Q: What chemical problem does this site on Micrurus spixii exodeoxyribonuclease III pose?

A: It mixes hydrophobic strands with lysine-rich helices and polar loops, so a binder must cover greasy side chains while leaving backbone groups and charges with partners or water. All structures and outcomes here are predictions, not measurements, and real binding may differ.

Q: The target sequence is: MGEELNVISININGLNSAKKRRKILGKLCKEKTDIISLQEIHIQKSDEKYLEYPKLGKLFTSPADKKKKKGIAVYIREEIKTKLVFVDPNGRILMLEIWLPHKKVLFAFIYAPNEKQQEFYKNLHEKIVEFEQKNVCIIGDFNAIMAYRRDYKGEKREKKRILPKACLEMFK

The starting design, an 80-residue minibinder, is: NGFEVEIEKGKDGIEPAVALINSDDPDKPNVPFPPSRGPDPNDVYMLQIRIREVKDKDGERILKFKVSLDKLPPKDVSDD

This is the structural model for those sequences.
């Protein structure tokens, strides 16, 4: 691991197609990356073997329990010291401890839901504080809801993604 | 407090949607959280986060984040 850790996050919108898996995972091998987080993998736990890709490194997953349009896959280069510390049952949170040269960092890889986001972020916050880590990095799909942002005159001028209050309060 | 964040435009000139560091809000959080979705819900985006250990002005080791967002070519992410 050089002086810089390169992390990529993609909401891939499904990896059930073998052709799509080959294309995107092959492309990612050409990137100089250390950690790759994919959301909405749509792969059940029984099919996780199809995600294995040794050239991308170690594979960690948070699969959905029943089907669906969920799931997280994280690939980490073999040389990076990592420890799996939490996987949620709903395919939306995967937490790893990762050692940089001088710091241990708790990474939370997320895929936030479209609904009940306040509850999701409250639970995420409680889980993060449980580990009492000083260095926390949250990466993934925050699923920020599109809304208009007002300008200095109070007029709606541009459409932006907005995070729920519970998410913002997690950083206070 | 223990980090710095720099937001970069990607190859398409797209900026990540949310950066809470250095916001106008005095209640701003001190932990970076990079956005992972782009402006068009029909497209697939790649969020790139480059993390370095650096020393701040007081000599303390902190994390520095450089964040960018790029659209992936549709051919690379299609089911075909």
């Amino acid at each position: 691991m050089g002086e810089e850790l390169n992390v990529i996050s993609i909401n891939i919108n499904g990896l059930n197609s073998a052709k799509k898996r080959r294309k995107i995972l092959g492309k990612l091998c050409k990137e100089k990356t250390d950690i790759i987080s994919l959301q909405e993998i749509h792969i059940q736990k029984s099919d996780e073997k199809y995600l294995e890709y040794p050239k991308l490194g170690k594979l960690f997953t948070s699969p959905a329990d029943k089907k669906k349009k969920k799931g997280i896959a994280v690939y980490i280069r073999e040389e990076i010291k990592t420890k799996l510390v939490f996987v949620d049952p709903n395919g939306r949170i995967l937490m790893l401890e990762i050692w940089l040269p001088h710091k241990k960092v708790l990474f939370a890889f997320i895929y936030a839901p479209n609904e009940k986001q306040q509850e999701f972020y409250k639970n995420l916050h409680e889980k993060i504080v449980e580990f009492e880590q000083k260095n926390v990095c949250i990466i993934g799909d925050f699923n920020a809801i599109m809304a208009y942002r007002r300008d200095y005159k109070g007029e709606k001028r541009e459409k932006k993604r907005i995070l729920p209050k519970a998410c913002l309060e997690m950083f206070k | 407090n223990g980090f710095e964040v720099e937001i970069e435009k990607g190859k398409d000139g797209i900026e990540p949607a949310v950066a809470l560091i250095n916001s106008d809000d005095p209640d701003k959080p001190n932990v970076p959280f990079p956005p992972s979705r782009g402006p068009d819900p029909n497209d697939v985006y790649m969020l790139q986060i480059r993390i370095r250990e650096v020393k701040d002005k007081d000599g303390e080791r902190i994390l520095k984040f450089k964040v960018s967002l790029d659209k992936l070519p549709p051919k690379d992410v299609s089911d075909d």

Each variant is built on and compared with the best design so far, the incumbent. What does L47F/S78Y do?

A: It gives a far poorer predicted binder. F47 keeps the leucine's backbone pairing with target S9. In the binder's tail, Y78 trades serine's hydrogen bonds to target K23 for packing against K20 and I24, and the pose shifts. Losing those bonds may matter, but neither mutation is tested alone.

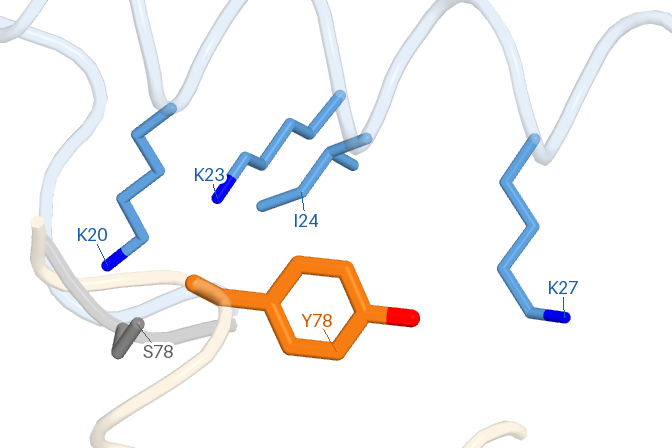
S78Y, with the old side chain gray, the new one orange, and target K20, K23, I24 and K27 blue. Here and below, any dashes link polar atoms that lie close in one sampled model; some don't hold up in repeat predictions, and the text doesn't count them.

Q: What about V44R, in a binder loop?

A: This variant is a poorer predicted binder. Valine only grazes the target, whereas arginine hydrogen-bonds to target N11 and lies against N13. However, the binder moves, and its S36 loses a hydrogen bond to target G140. Accommodating the long side chain may cost more than it earns.

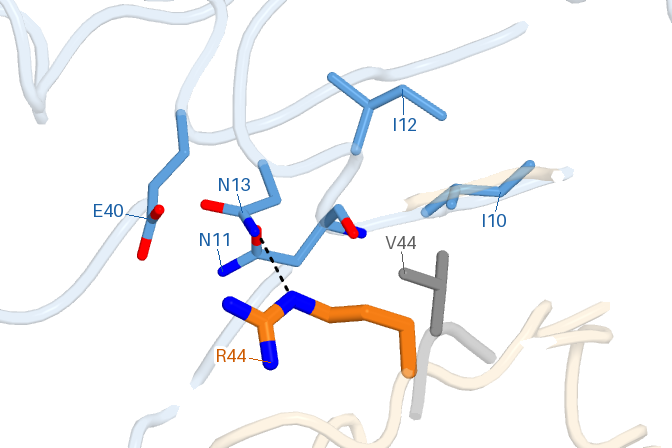
V44R beside target I10, N11, I12, N13 and E40.

Q: And L47D?

A: Predicted binding is essentially unchanged, so the starting design stays. Aspartate keeps both the backbone hydrogen bond and the packing with target S9. This position on the binder's fourth strand appears to work mainly through its backbone.

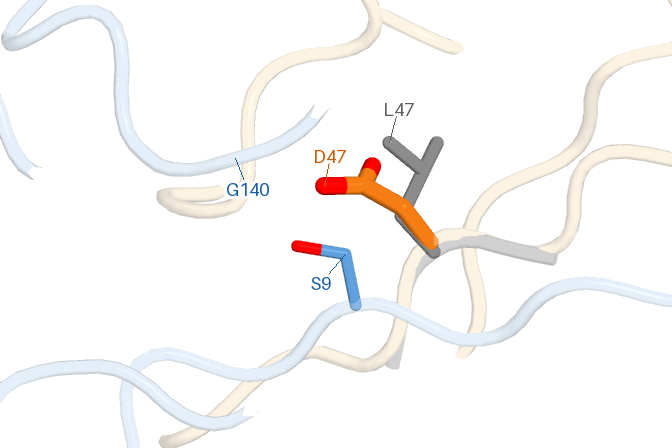
L47D with target S9 and G140.

Q: How does F33W/I51Q fare?

A: It is a poorer predicted binder. On the binder's third strand, F33 rests against target F142, L163 and F171, but the bulkier tryptophan finds no lasting contact. Q51 keeps its backbone pairing with target L5 while losing F107, and the pose changes. Both mutations give up hydrophobic packing, so either could be responsible.

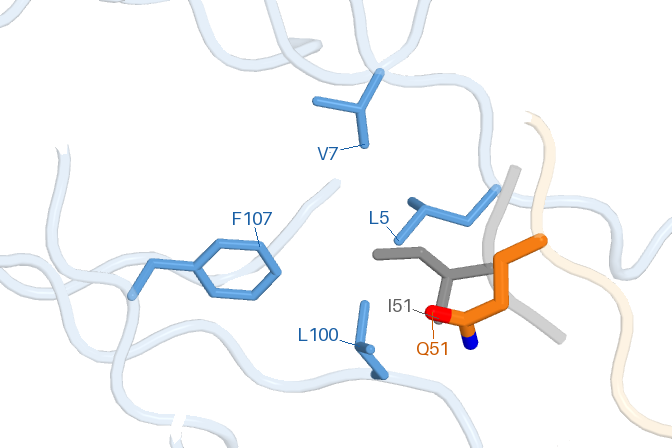
I51Q among target L5, V7, L100 and F107.

Q: What comes of the charge reversal E60K?

A: The variant is neither a better nor a poorer predicted binder. Neither side chain makes steady contact with the target from this spot on the fifth strand, which probably explains the indifference.

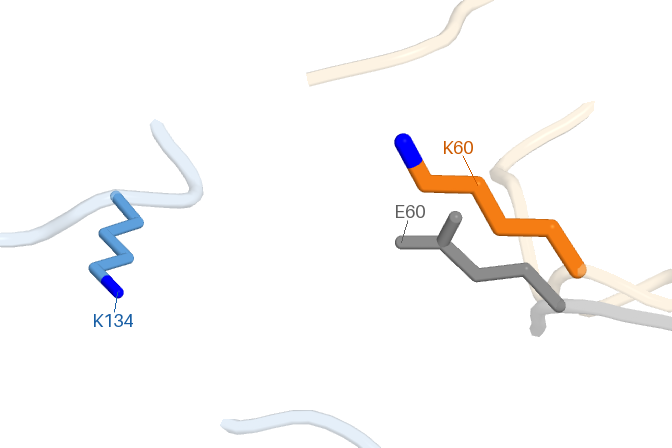
E60K shown with target K134.

Q: And I62E/D80W?

A: A far poorer predicted binder results. Position 62 only brushes target K103 either way. At the binder's end, D80 has a backbone hydrogen bond to target K19, whereas W80 lies against I12 and I24. The pose shifts, and binder K75 and V77 lose their bonds to target K23 and K20. Tryptophan may pull the tail out of place, though I62E cannot be excluded.

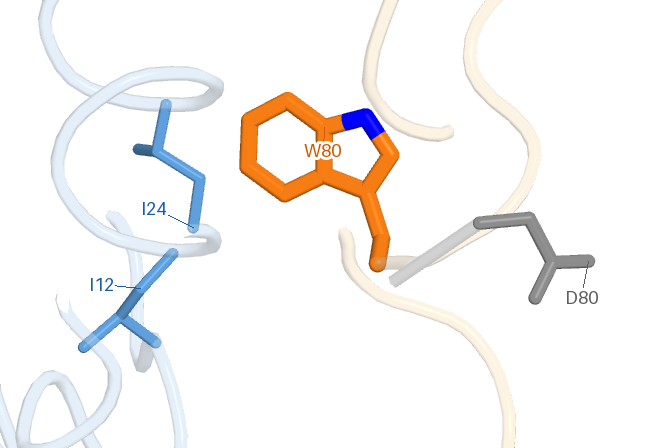
D80W with target I12 and I24, the old binder laid onto the new pose.

Q: What happens with I49K/E60D?

A: It is a far poorer predicted binder, and no reliable pose emerges. Binder I49 normally pairs with the backbone of target V7 and packs against I139. Burying a charge there is the likely problem, especially as position 60 already tolerates lysine, but there are no trustworthy new contacts to confirm this.

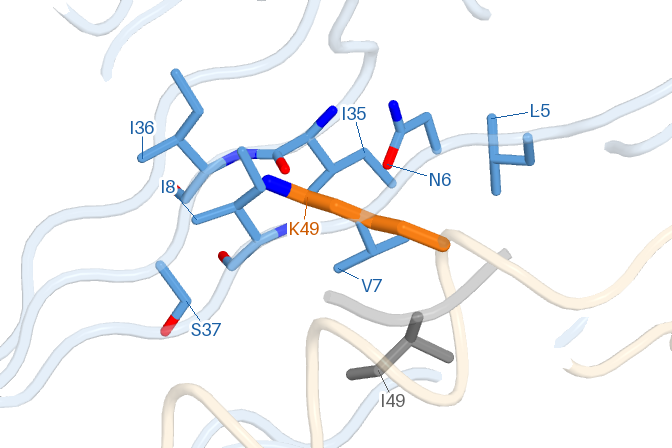
I49K laid onto the earlier design's pose, near target L5, N6, V7 and I8.

Q: How about P32A/S36T?

A: This is a better predicted binder and becomes the incumbent. P32 hardly reaches target I138, while A32 packs against F142 and F171. In the following loop, T36 rests on target G140, where serine made a hydrogen bond. Binder V31 also gains backbone pairing with target V136 and I138. Proline lacks an amide hydrogen and constrains the backbone, so removing it plausibly helps the strands pair, although the credit cannot be split between the mutations.

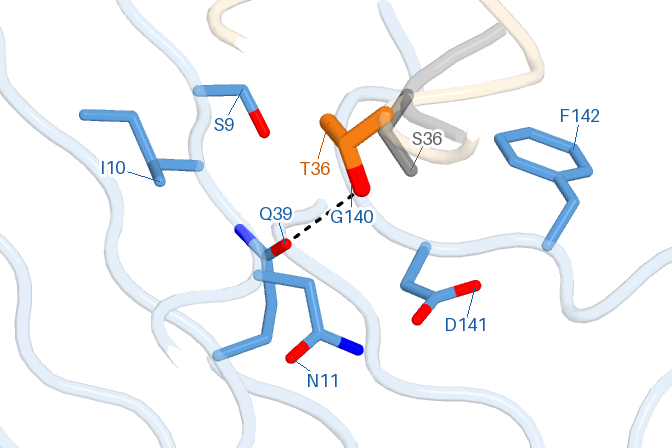
S36T near target S9, I10, G140 and D141.

Q: With those carried forward, what does I21V/G38D do?

A: Predicted binding stays about level, and neither mutation is kept. On the second strand, V21 packs against target F171, which isoleucine only skimmed. D38 replaces glycine's backbone bond to target R161 with a salt bridge to K160, but binder R37 loses its bridge to target D141. The gains and losses may cancel.

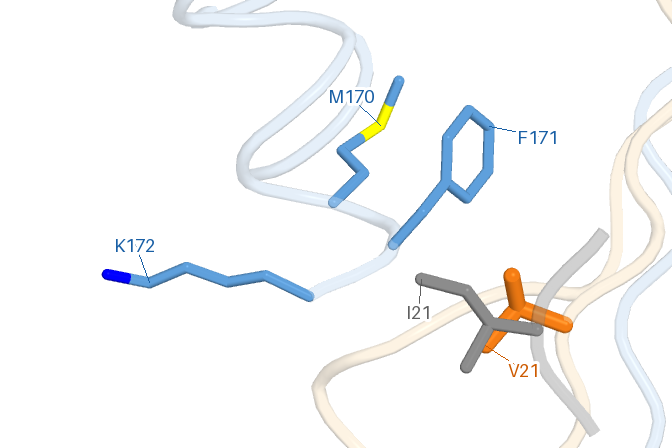
I21V beside target M170, F171 and K172.

Q: And N30F/I51V?

A: It is a comparable predicted binder, so the incumbent stands. F30 exchanges asparagine's hydrogen bond to the backbone of target V136 for wider packing across I128, V136 and F171. The shorter V51 keeps its backbone bond to target L5 but no longer packs against L5 or F107. One mutation could be masking the other.

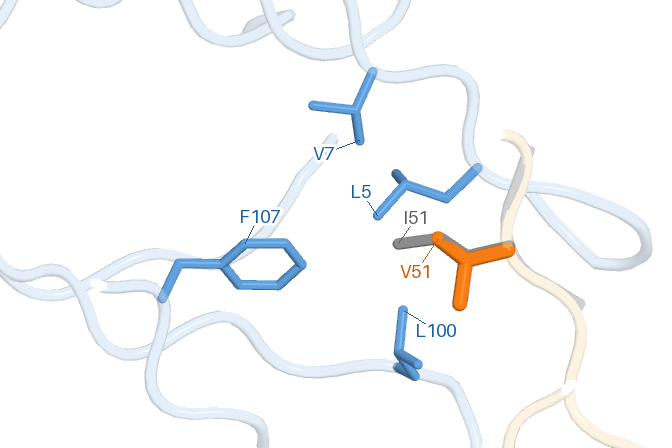
I51V with target L5, V7, L100 and F107.

Q: What is the effect of V31Y?

A: It makes a better predicted binder, the new incumbent. V31 pairs with the backbone of target V136 and I138 and touches C137; Y31 instead packs against V136 and F171. Binder A19 gains contact with target L163, and binder D25 a backbone bond to target K134, while A32 loses its packing on target F142 and F171. The ring seems to suit this hydrophobic patch, though the rearrangement around it may contribute too.

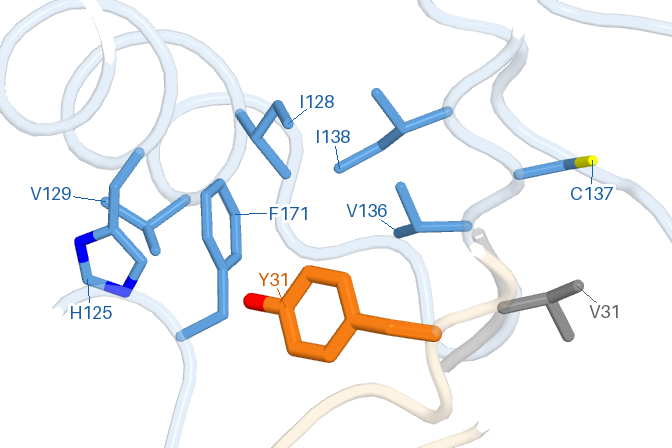
V31Y among target I128, V136, C137, I138 and F171.

Q: Does L47M change anything?

A: Predicted binding hardly moves, and leucine stays. Methionine loses the packing against target S9 but preserves the backbone hydrogen bond, again suggesting that the backbone matters most here.

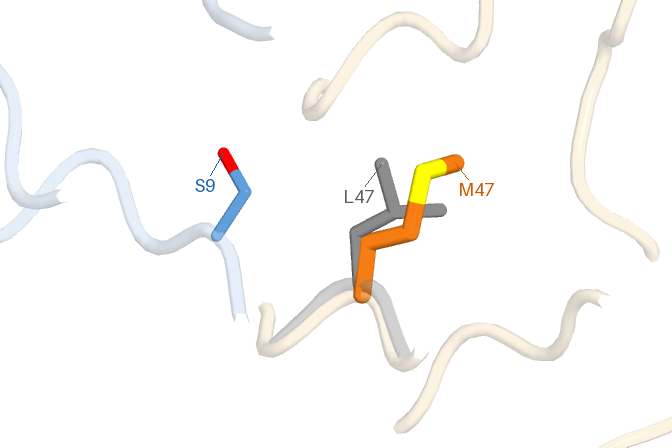
L47M next to target S9.

Q: What about V77T, in the tail?

A: As a predicted binder it roughly matches the incumbent, which remains. Valine and the similarly shaped threonine both bond to target K20 through their backbone, so the added hydroxyl apparently offers little.

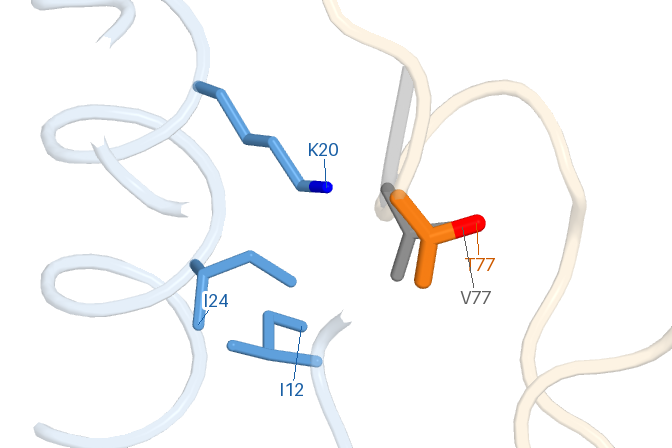
V77T with target I12, K20 and I24.

Q: And P35E?

A: The variant is a better predicted binder and takes over as incumbent. In the loop after the third strand, proline simply leans on target F142. Glutamate hydrogen-bonds to the backbone of F142 and A144 and packs against both, as well as D141 and L163. Binder P34 also gains backbone pairing with target G140. A carboxylate is a good acceptor for backbone amides, which seems to outweigh the nearby negative charge of target D141.

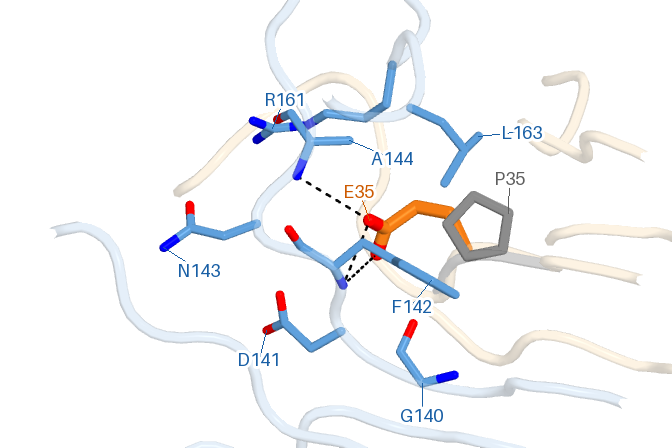
P35E near target D141, F142, A144 and L163.

Q: How does E35Y/L72I compare?

A: It is a poorer predicted binder, so E35 and L72 stay. Tyrosine packs against target F142, R161, I162 and L163 and bonds to the L163 backbone, but gives up the bonds to F142 and A144. In its own loop, I72 keeps contact with target I10 and adds I24. Losing glutamate's bonds is the likelier cause, though the pair leaves that unproven.

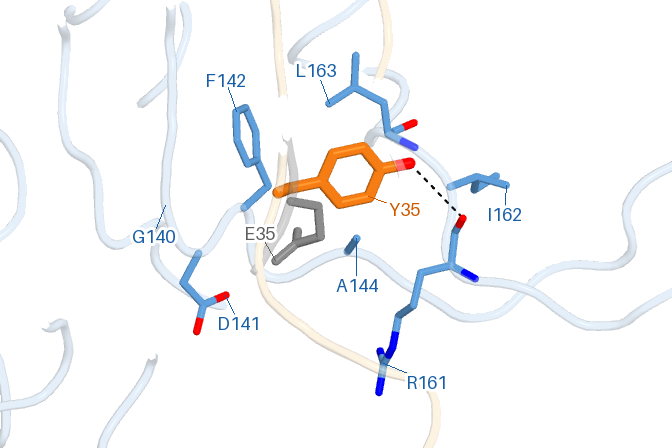
E35Y beside target F142, A144, R161, I162 and L163.

Q: What does P34L do?

A: It leaves predicted binding much the same and is not kept. Leucine retains the backbone bond to target G140 and the packing on I139, adds a backbone bond to I138, and loses contact with C137. Removing a proline can thus add a hydrogen bond without a clear benefit.

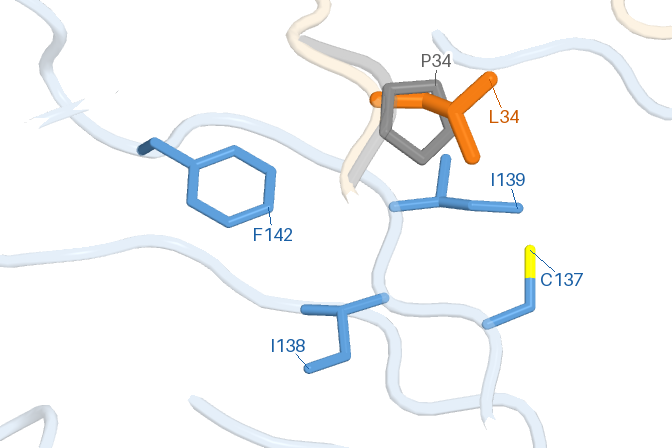
P34L with target C137, I138, I139 and F142.

Q: Which design comes out best overall?

A: The one carrying V31Y/P32A/P35E/S36T, a far better predicted binder than the start, with a confidently modelled interface. Its sequence is: NGFEVEIEKGKDGIEPAVALINSDDPDKPNYAFPETRGPDPNDVYMLQIRIREVKDKDGERILKFKVSLDKLPPKDVSDD

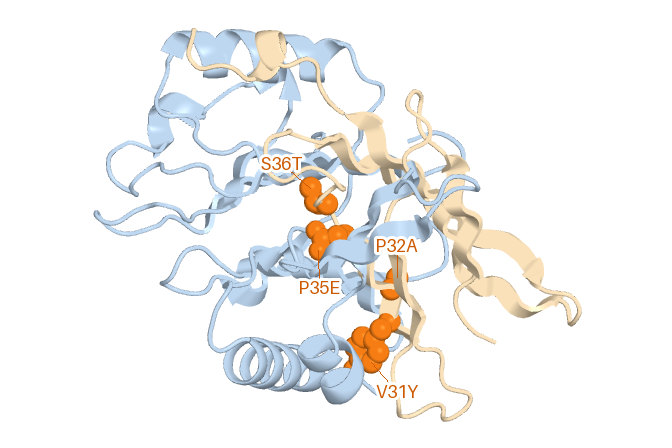
The final complex, with the target pale blue, the binder pale orange and side chains that differ from the start as orange spheres.

Q: So what does this target want from a binder?

A: The predictions favor backbone pairing along two target strands. Binder N30, A32, P34 and T36 follow target K134 to G140, while binder L47, I49 and I51 pair with target S9, V7 and L5. Hydrophobic side chains accompany that pairing: Y31 and F33 cover the patch around target F171, and I49 and I51 meet target I139 and F107. Position 47 is more permissive, accepting aspartate or methionine.

Beyond the strands, the predictions favor glutamate at binder position 35 to engage the backbone of target F142 and A144. The best design also retains salt bridges from binder R37 and D76 to target D141 and K27, hydrogen bonds from E53 and R61 to target H102 and K103, and a tail bonded to target K19, K20 and K23.

They disfavor arginine at binder position 44. With less certainty, because these mutations come in pairs, they also argue against lysine at 49, glutamine at 51, tryptophan at 33, tyrosine at 35, and large aromatic residues at 78 and 80.